The target is a protein phosphatase from Catenulispora.

Target sequence: MGGHEYIDAAGQWTPAIVADEFDAVYSLHTRAGHGPADGVRHLVLEVPDGVLTAAQLRAVDRFAATAARDFADGQRLLVRCRAGMNRSGLVVASILIRSGFPLPDAVATVRRRRAAGALNNAHFVAYLETGFDLAAQLTALGTVD

Starting minibinder sequence: EPNRRFLTVRVKLNRDGEPDTIVIRARRDGSRVRFSVYSKRTGRTIRGEVEGEDVVIELRRAIRRV

Modelled complex:
């Protein structure tokens, strides 16, 4: 169920076929029994593929920051979700931005490597452009807790 | 944690290789949010009002245009 791509220490987008050499797996959706092999770190943050709450935006911010530190340390990461297009794309794009990619390049890279329809959630693109912290503050203002 | 009805934020960013300071003011008005986005570099202000769930998208658009 999880054909996914990963980024390696050189920042290259690699097909899922080589996925068994990951140091850590970041999952935005899980199913029972679908965890990674023993010895591989597994970090999980369940969020919907839709509009996020302020609390979810703050959690995604922390999740992506942790992943970006692992990436900067040279670790090989798998970032996955159910469809592999929007939620994982959000985190991967954030990792690239935190690593110094201009935002348009990060989004284009995710769309090119995954599919033209990746990151088709306009809210997610707006979150990347605004920054997760400000997006959370605006979301809290515009919604009820 | 408390649900604020008003927000003022200053953001320093680089646009097209030039620094700018963006001042965002937003206020909740029922289910909608009224906002203004001001750029120190251009001196322009863009104002808008949207449903709360669209505020991030519309603010992003305003920041791009100011």
């Amino acid at each position: 169920m999880g054909g996914h791509e990963y980024i390696d220490a050189a920042g290259q987008w690699t097909p899922a076929i080589v996925a068994d050499e990951f140091d850590a797996v970041y999952s935005l959706h899980t199913r029972a029994g679908h965890g990674p092999a023993d010895g591989v770190r597994h970090l999980v943050l369940e969020v919907p593929d839709g509009v996020l709450t302020a609390a979810q935006l703050r959690a995604v911010d922390r999740f992506a920051a942790t992943a970006a530190r692992d990436f900067a340390d040279g670790q090989r990461l798998l970032v996955r979700c159910r469809a592999g297009m929007n939620r994982s794309g959000l985190v991967v794009a954030s990792i690239l931005i935190r690593s110094g990619f201009p935002l348009p390049d990060a989004v284009a890279t995710v769309r090119r490597r995954r599919a033209a329809g990746a990151l088709n959630n306009a809210h997610f693109v707006a979150y990347l452009e605004t920054g997760f912290d400000l997006a959370a503050q605006l979301t809290a203002l515009g919604t009820v807790d | 944690e408390p649900n604020r009805r008003f927000l003022t934020v200053r953001v320093k960013l680089n646009r097209d290789g030039e620094p700018d300071t963006i001042v965002i003011r937003a206020r909740r008005d029922g289910s909608r949010v009224r906002f203004s986005v001001y750029s120190k570099r251009t001196g322009r202000t863009i104002r808008g009002e949207v449903e709360g769930e669209d505020v991030v998208i519309e603010l992003r658009r305003a920041i791009r245009r100011v």

All structures and outcomes described here were predicted by a model, and none was measured.

## Candidate 1

The binder swaps E1D, at the N-terminus, and L7F, in the first strand, ranked worse than the starting design. F7 kept the leucine's contacts with target Q137 and L138 and added L134 and L141, while position 1 stayed uninvolved. The contacts do not explain the drop.

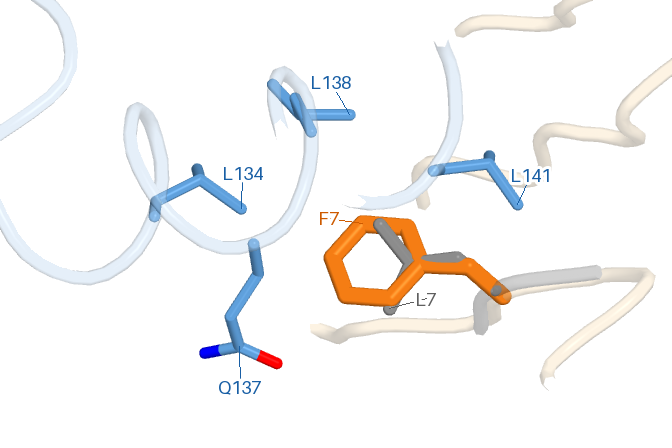
L7F beside target L134, Q137, L138 and L141, with the old side chain gray, the new one orange and target residues blue. Each close-up shows one of several predicted models, with close polar atoms joined by dashes; the text goes by what most predictions agree on, which may be fewer bonds.

## Candidate 2

Combining E1R with the helix swaps E53Q and D54E made predicted binding much weaker. Binder E53 and D54 had only grazed target H123, and the variant could not be placed reliably, leaving the cause unclear.

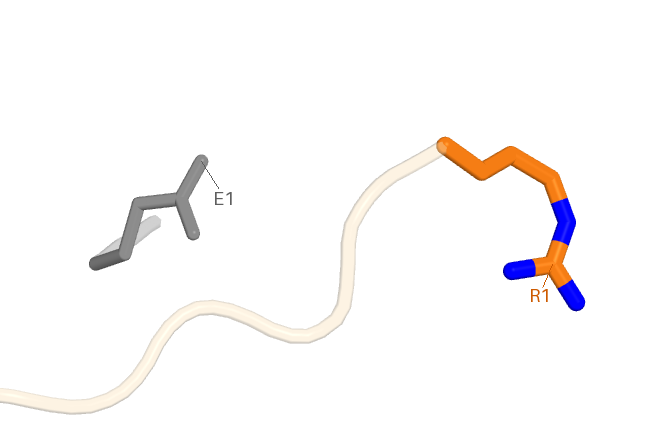
E1R laid onto the earlier pose, with no target residue near enough to draw.

## Candidate 3

I24Y, in the second strand, and V56L, in the helix, came out behind in the prediction. Y24 rested more fully on target L134. However, V56 had nestled among target A126, Y127, T130, A135 and L138, and leucine lost A126 and T130. Binder V55, I57 and R60 also lost contacts, suggesting that the longer side chain seated the helix less well.

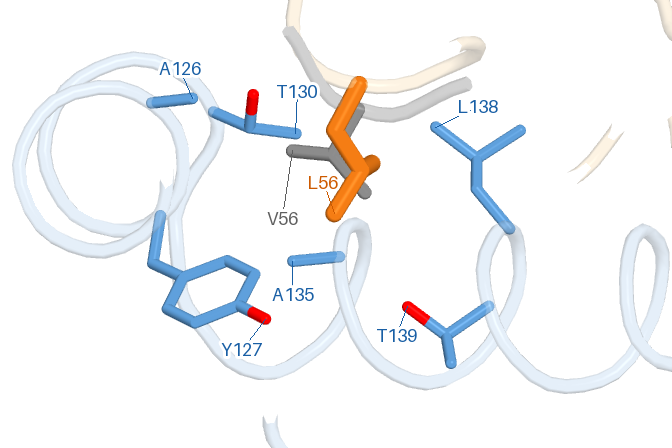
V56L among target A126, Y127, T130, A135, L138 and T139.

## Candidate 4

With G30E in a loop and I57A in the helix, the design was expected to be a weaker binder. I57 had covered target A122, H123 and A126, whereas alanine hardly reached A126, and the binder shifted. Position 30 made no lasting contact either way, so lost hydrophobic packing at 57 is a plausible cause.

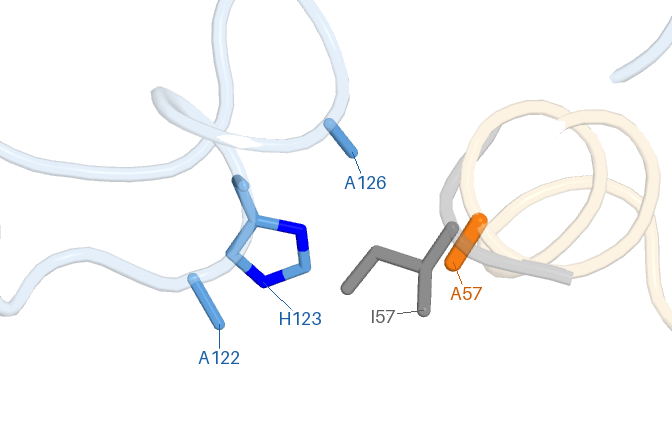
I57A beside target A122, H123 and A126.

## Candidate 5

The second-strand swap A26M and the helix swap L59Y together ranked worse. A26 had brushed target L141, and L59 had leaned on target L138. Larger side chains may have crowded this region, though the variant's placement was too uncertain to tell.

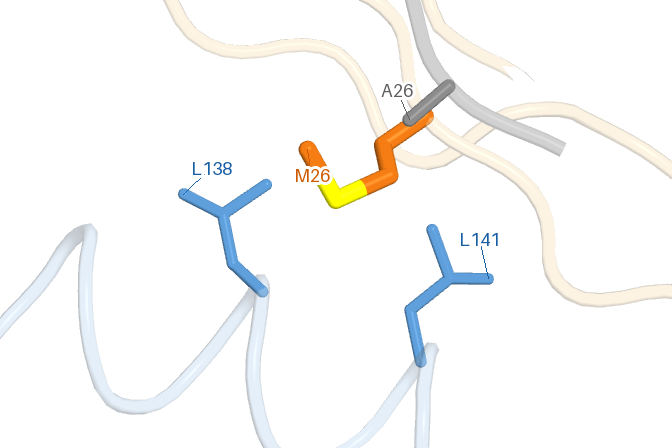
A26M laid onto the earlier pose, near target L138 and L141.

## Candidate 6

Predicted binding was far weaker with A26Q, D54Y and V56L. These swaps enlarged binder residues beside target L141, beside H123 and within the patch around Y127, respectively. No dependable pose emerged to show which mattered.

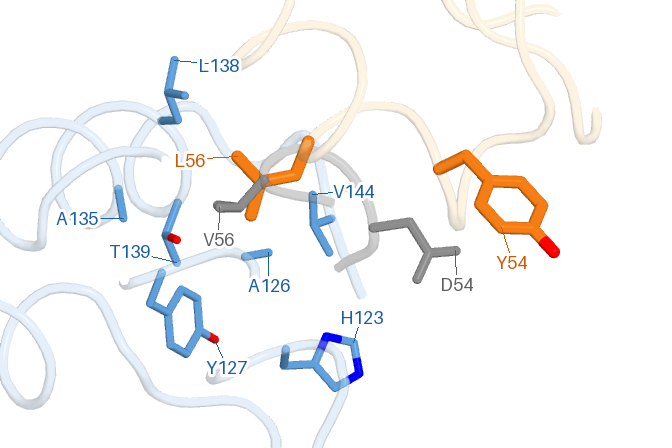
V56L and D54Y with target residues including H123, Y127, A135 and L138.

## Candidate 7

D54T and L59Y, both in the helix, came out far behind in the prediction. As before with Y59, the binder had no reliable placement. An aromatic ring may be too bulky for the space next to target L138, although D54T could have contributed.

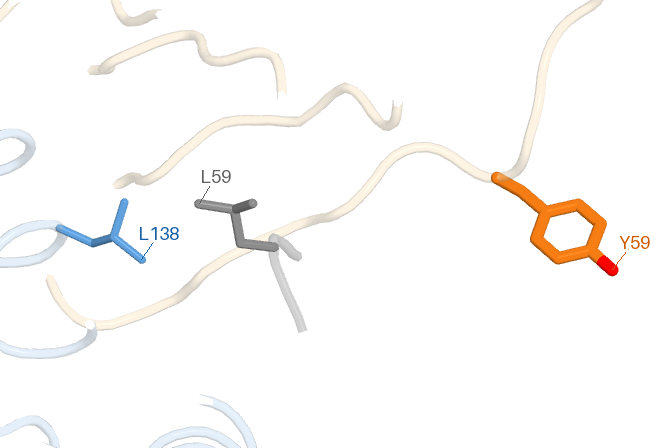
L59Y laid onto the earlier pose, beside target L138.

## Candidate 8

N3D, in the opening loop, and V9E, in the first strand, left the ranking essentially unchanged. Position 3 made no stable contact, and E9 lay against target L134 as valine had, perhaps using the nonpolar stem of its side chain. The starting design remained the current lead.

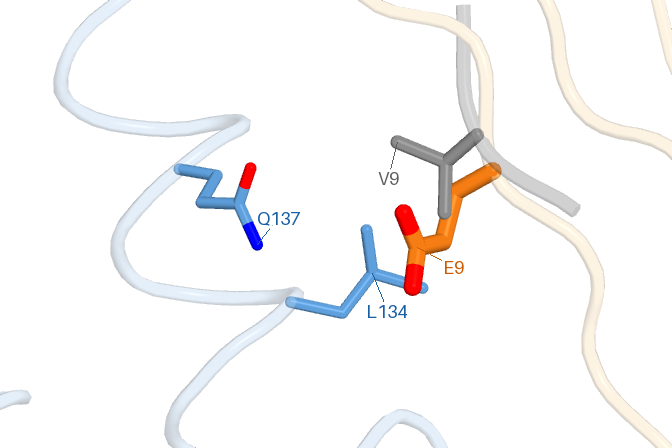
V9E beside target L134 and Q137.

## Candidate 9

E1N with the helix swap L59V ranked better. V59 still met target L138, and binder I24 now settled against target L134. Since position 1 stayed uninvolved, the likelier explanation is that the shorter valine let neighboring side chains approach the target. Both swaps were carried forward into the current lead.

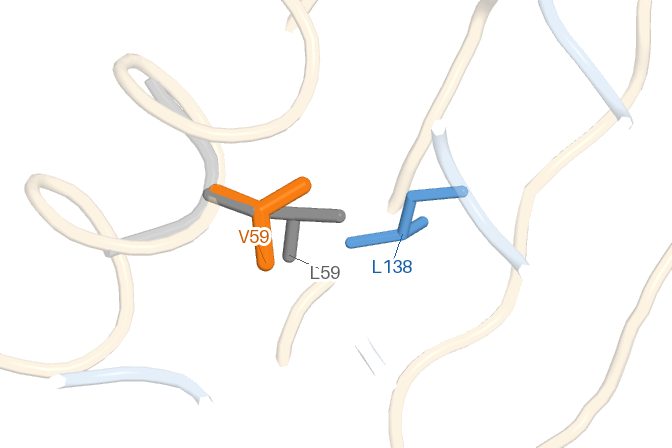
L59V beside target L138.

## Candidate 10

Adding F6S in the first strand and G52L in the helix made predicted binding stronger. Position 6 only skimmed target L141 before and after. G52 had grazed target G142, whereas leucine supplied a side chain to rest on T139.

Elsewhere, binder R4 gained a backbone-to-backbone hydrogen bond with target G142, binder V33 met target L141, and binder E53 met target V51. This broader grip may explain the gain. Both swaps joined the current lead.

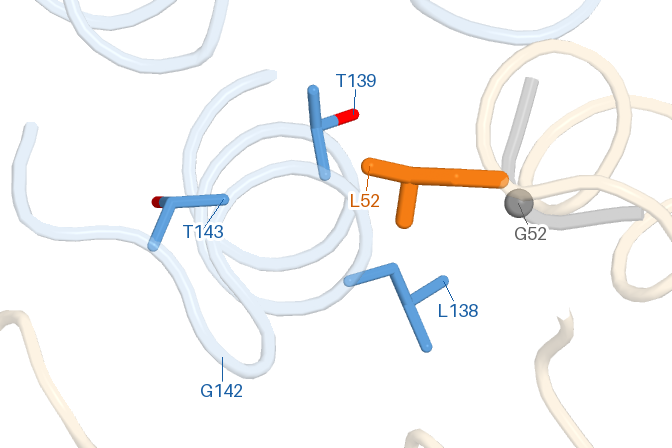
G52L near target L138, T139, G142 and T143.

## Candidate 11

R5P, in the opening loop, and I57E, in the helix, ranked far worse than the current lead. The binder moved: position 5 left target L141 and G142 for V125 and A126, and the hydrogen bond to G142 disappeared. E57 lost the isoleucine's hold on target A122 and H123, suggesting that a charged group is a poor substitute for hydrophobic packing there.

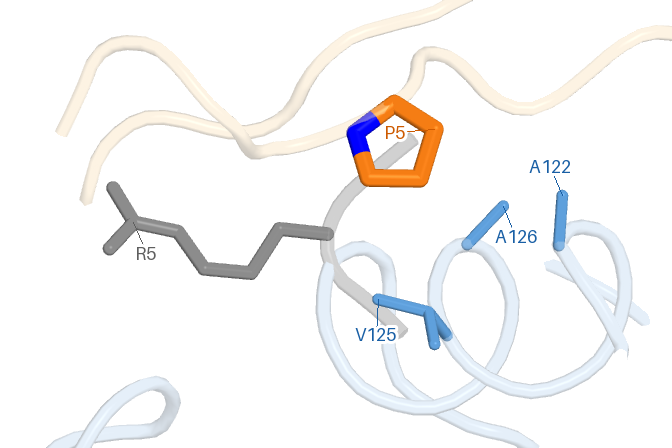
R5P near target A122, V125 and A126, with the old binder laid onto the new pose.

## Candidate 12

A much weaker binder was expected from V9T and V33A, in the first and third strands, plus R60P in the helix. T9 and A33 scarcely reached target L134 and L141, respectively. P60 still touched target E129 but lost the salt bridge and the contact with A126, and the pose changed. Proline can distort a helix, which may have compounded the thinner strand packing.

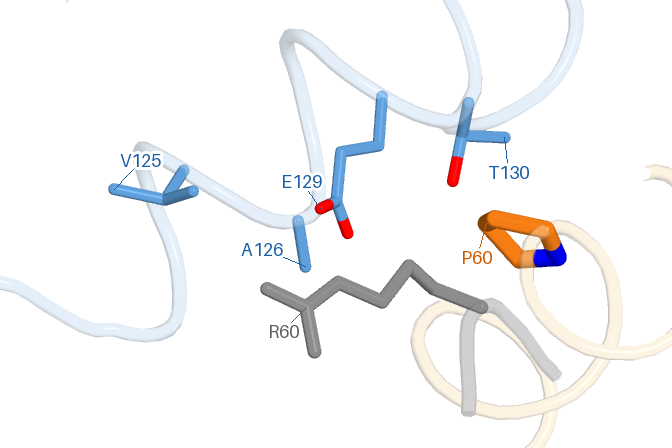
R60P beside target V125, A126, E129 and T130.

## Candidate 13

The loop swap S31D, together with V33I and R60A, came out ahead in the prediction. D31 made no lasting contact, and I33 kept target L141 with a larger hydrophobic side chain. A60 still lay against target A126 and E129, while binder I57 regained A126. The salt bridge from R60 was apparently dispensable in this combination, though no swap can be credited alone. All three entered the current lead.

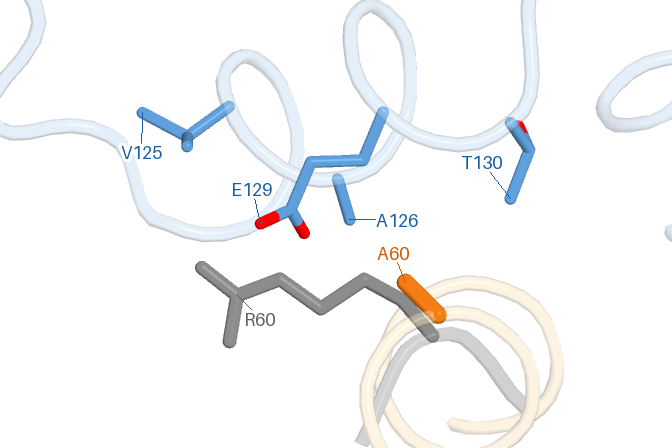
R60A beside target V125, A126, E129 and T130.

## Candidate 14

R27Y and R28F, in the second strand, combined with V56L to give far weaker predicted binding. Position 27 stayed out of the interface. F28 touched target L141 and G142, but its ring could not replace the arginine's hydrogen bond to the L141 backbone. L56 lost target L138, and binder R4 and L52 lost their holds on target G142 and T139.

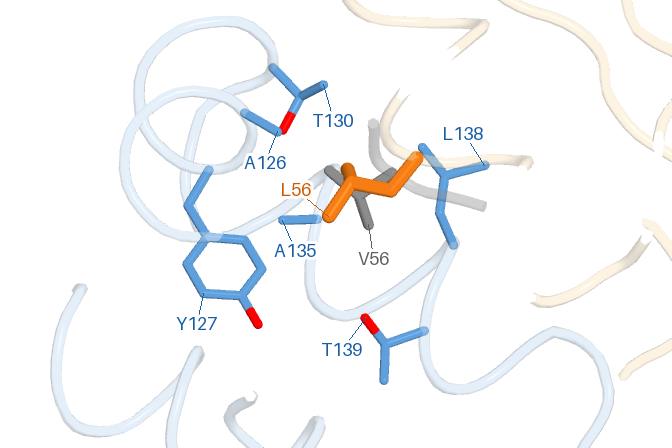
V56L surrounded by target A126, Y127, T130, A135, L138 and T139.

## Candidate 15

The first-strand swap S6Y, with V56L and I57R in the helix, ranked much worse. In a shifted pose, Y6 brushed target A126, L56 reached only target Q137 and L138, and R57 found no stable partner. Replacing both neighboring helix residues probably unseated the binder.

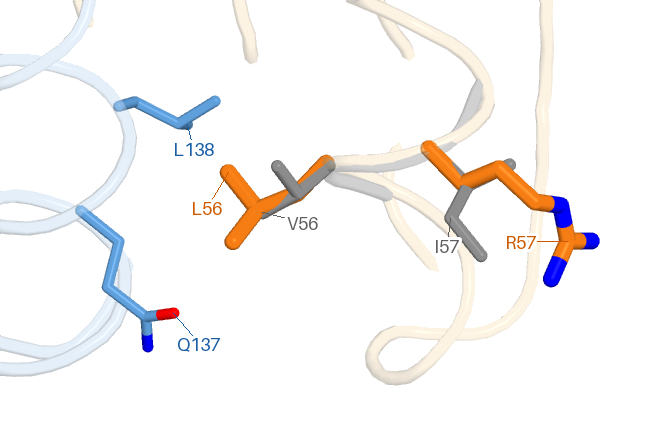
V56L and I57R with target Q137 and L138, the old binder laid onto the new pose.

## Candidate 16

The helix pair I57N and V59Y fell far behind in the prediction. The polar N57 only skimmed target A122, H123 and A126. Y59 extended beyond target L138 to T130 and L134, but binder R4, R28 and L52 lost contacts with target G142, L141 and T139, respectively. The ring's extra reach may have come at the expense of the fit elsewhere.

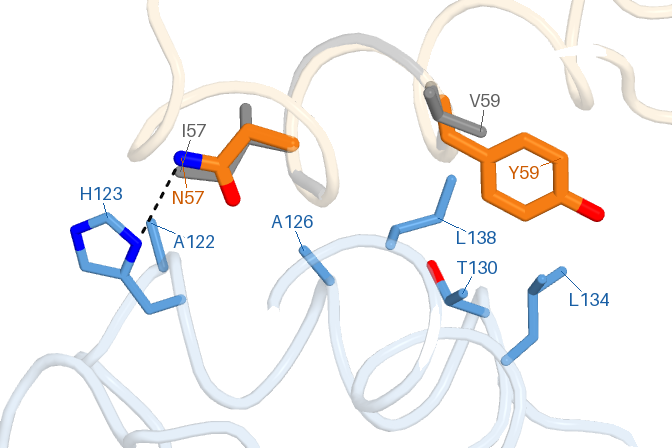
I57N and V59Y with target A122, H123, A126, T130, L134 and L138.

## Candidate 17

Predicted binding weakened sharply with N1L, the second-strand swap A26W and the reversion V59L. L1 had no steady partner, and L59 kept target L138. W26 pressed on target L141, which alanine had only brushed, and the binder moved. Binder L7 lost target L138, R4 lost its hydrogen bond, and R28 switched its bond from target L141 to G142. Tryptophan may have acted as a wedge.

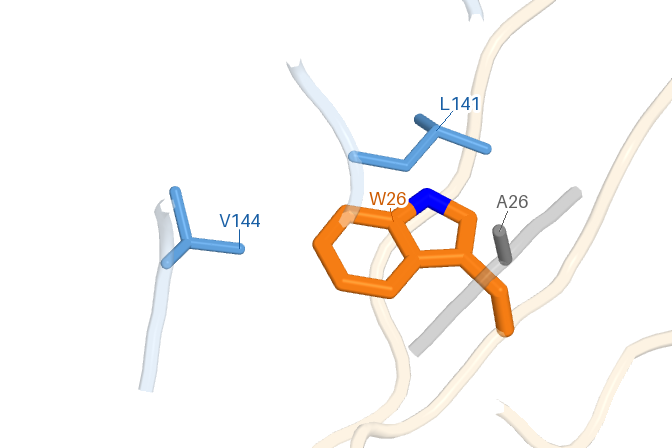
A26W near target L141 and V144, with the old binder laid onto the new pose.

## Candidate 18

L7E in the first strand, plus L52V and R64H in the helix, ranked worse. E7 kept target L141 but lost Q137 and L138, and the shorter V52 met target G142 instead of T139. H64 gave up the salt bridge to target E129. Any of these losses could have mattered.

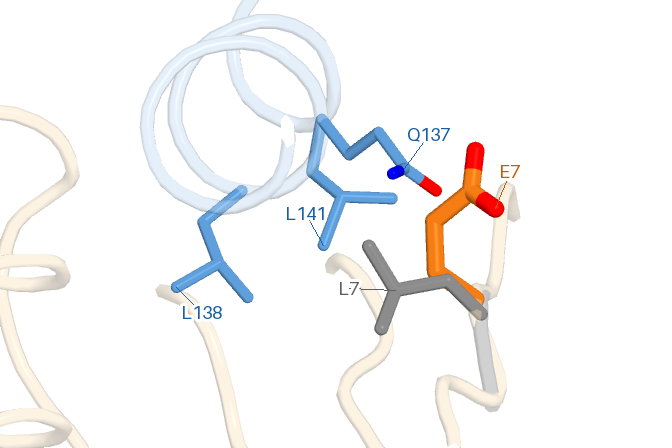
L7E beside target Q137, L138 and L141.

## Candidate 19

With V9R in the first strand and F35Y in the third, the design was expected to bind far more weakly. R9 kept target L134 and added a hydrogen bond to Q137, while Y35 newly reached target L141. Yet binder R4 and R28 lost their hydrogen bonds to the target backbone, which may have outweighed those additions.

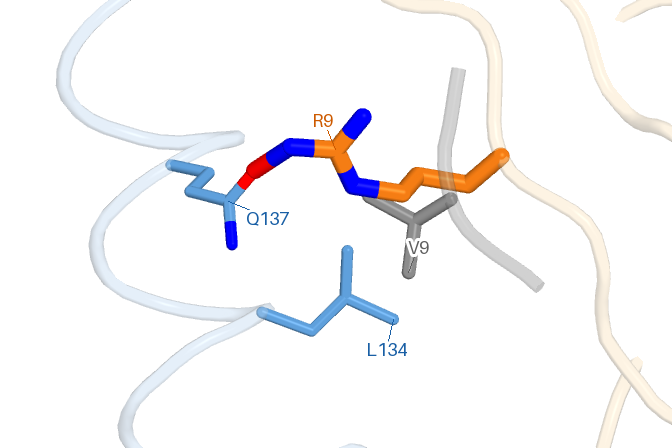
V9R beside target L134 and Q137.

## The best design

Candidate 13 was the best overall and ranked far better than the start. It carried E1N, F6S, S31D, V33I, G52L, L59V and R60A.

Final sequence: NPNRRSLTVRVKLNRDGEPDTIVIRARRDGDRIRFSVYSKRTGRTIRGEVELEDVVIEVARAIRRV

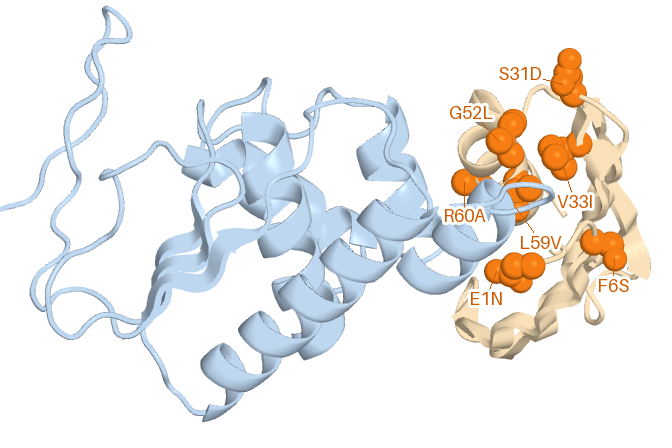
The final complex, with the target pale blue, the binder pale orange and side chains that differ from the start as orange spheres.

## What this target wants from a binder

The predictions favor closely fitting hydrophobic side chains on the binder helix: V56 among target A126, Y127, T130, A135 and L138, I57 over target A122, H123 and A126, and V55 and V59 against target L138. Binder L52 extends this surface to target T139. Alanine suffices at binder position 60, with R64 supplying a salt bridge to target E129.

They also favor aliphatic strand residues, with binder L7, V9 and I33 covering target L134, L138 and L141, although position 9 tolerated glutamate. Hydrogen bonds from the binder's R4 backbone and R28 side chain hold the target loop at G142 and L141, and losing them often accompanied a worse ranking.

Because swaps came in groups, individual effects remain inferences. The predictions argue against leucine at binder position 56, alanine or polar and charged residues at 57, tyrosine at 59, larger residues at 26 and proline at 60. They favor keeping the helix seated and the target loop held over adding contacts through bulk.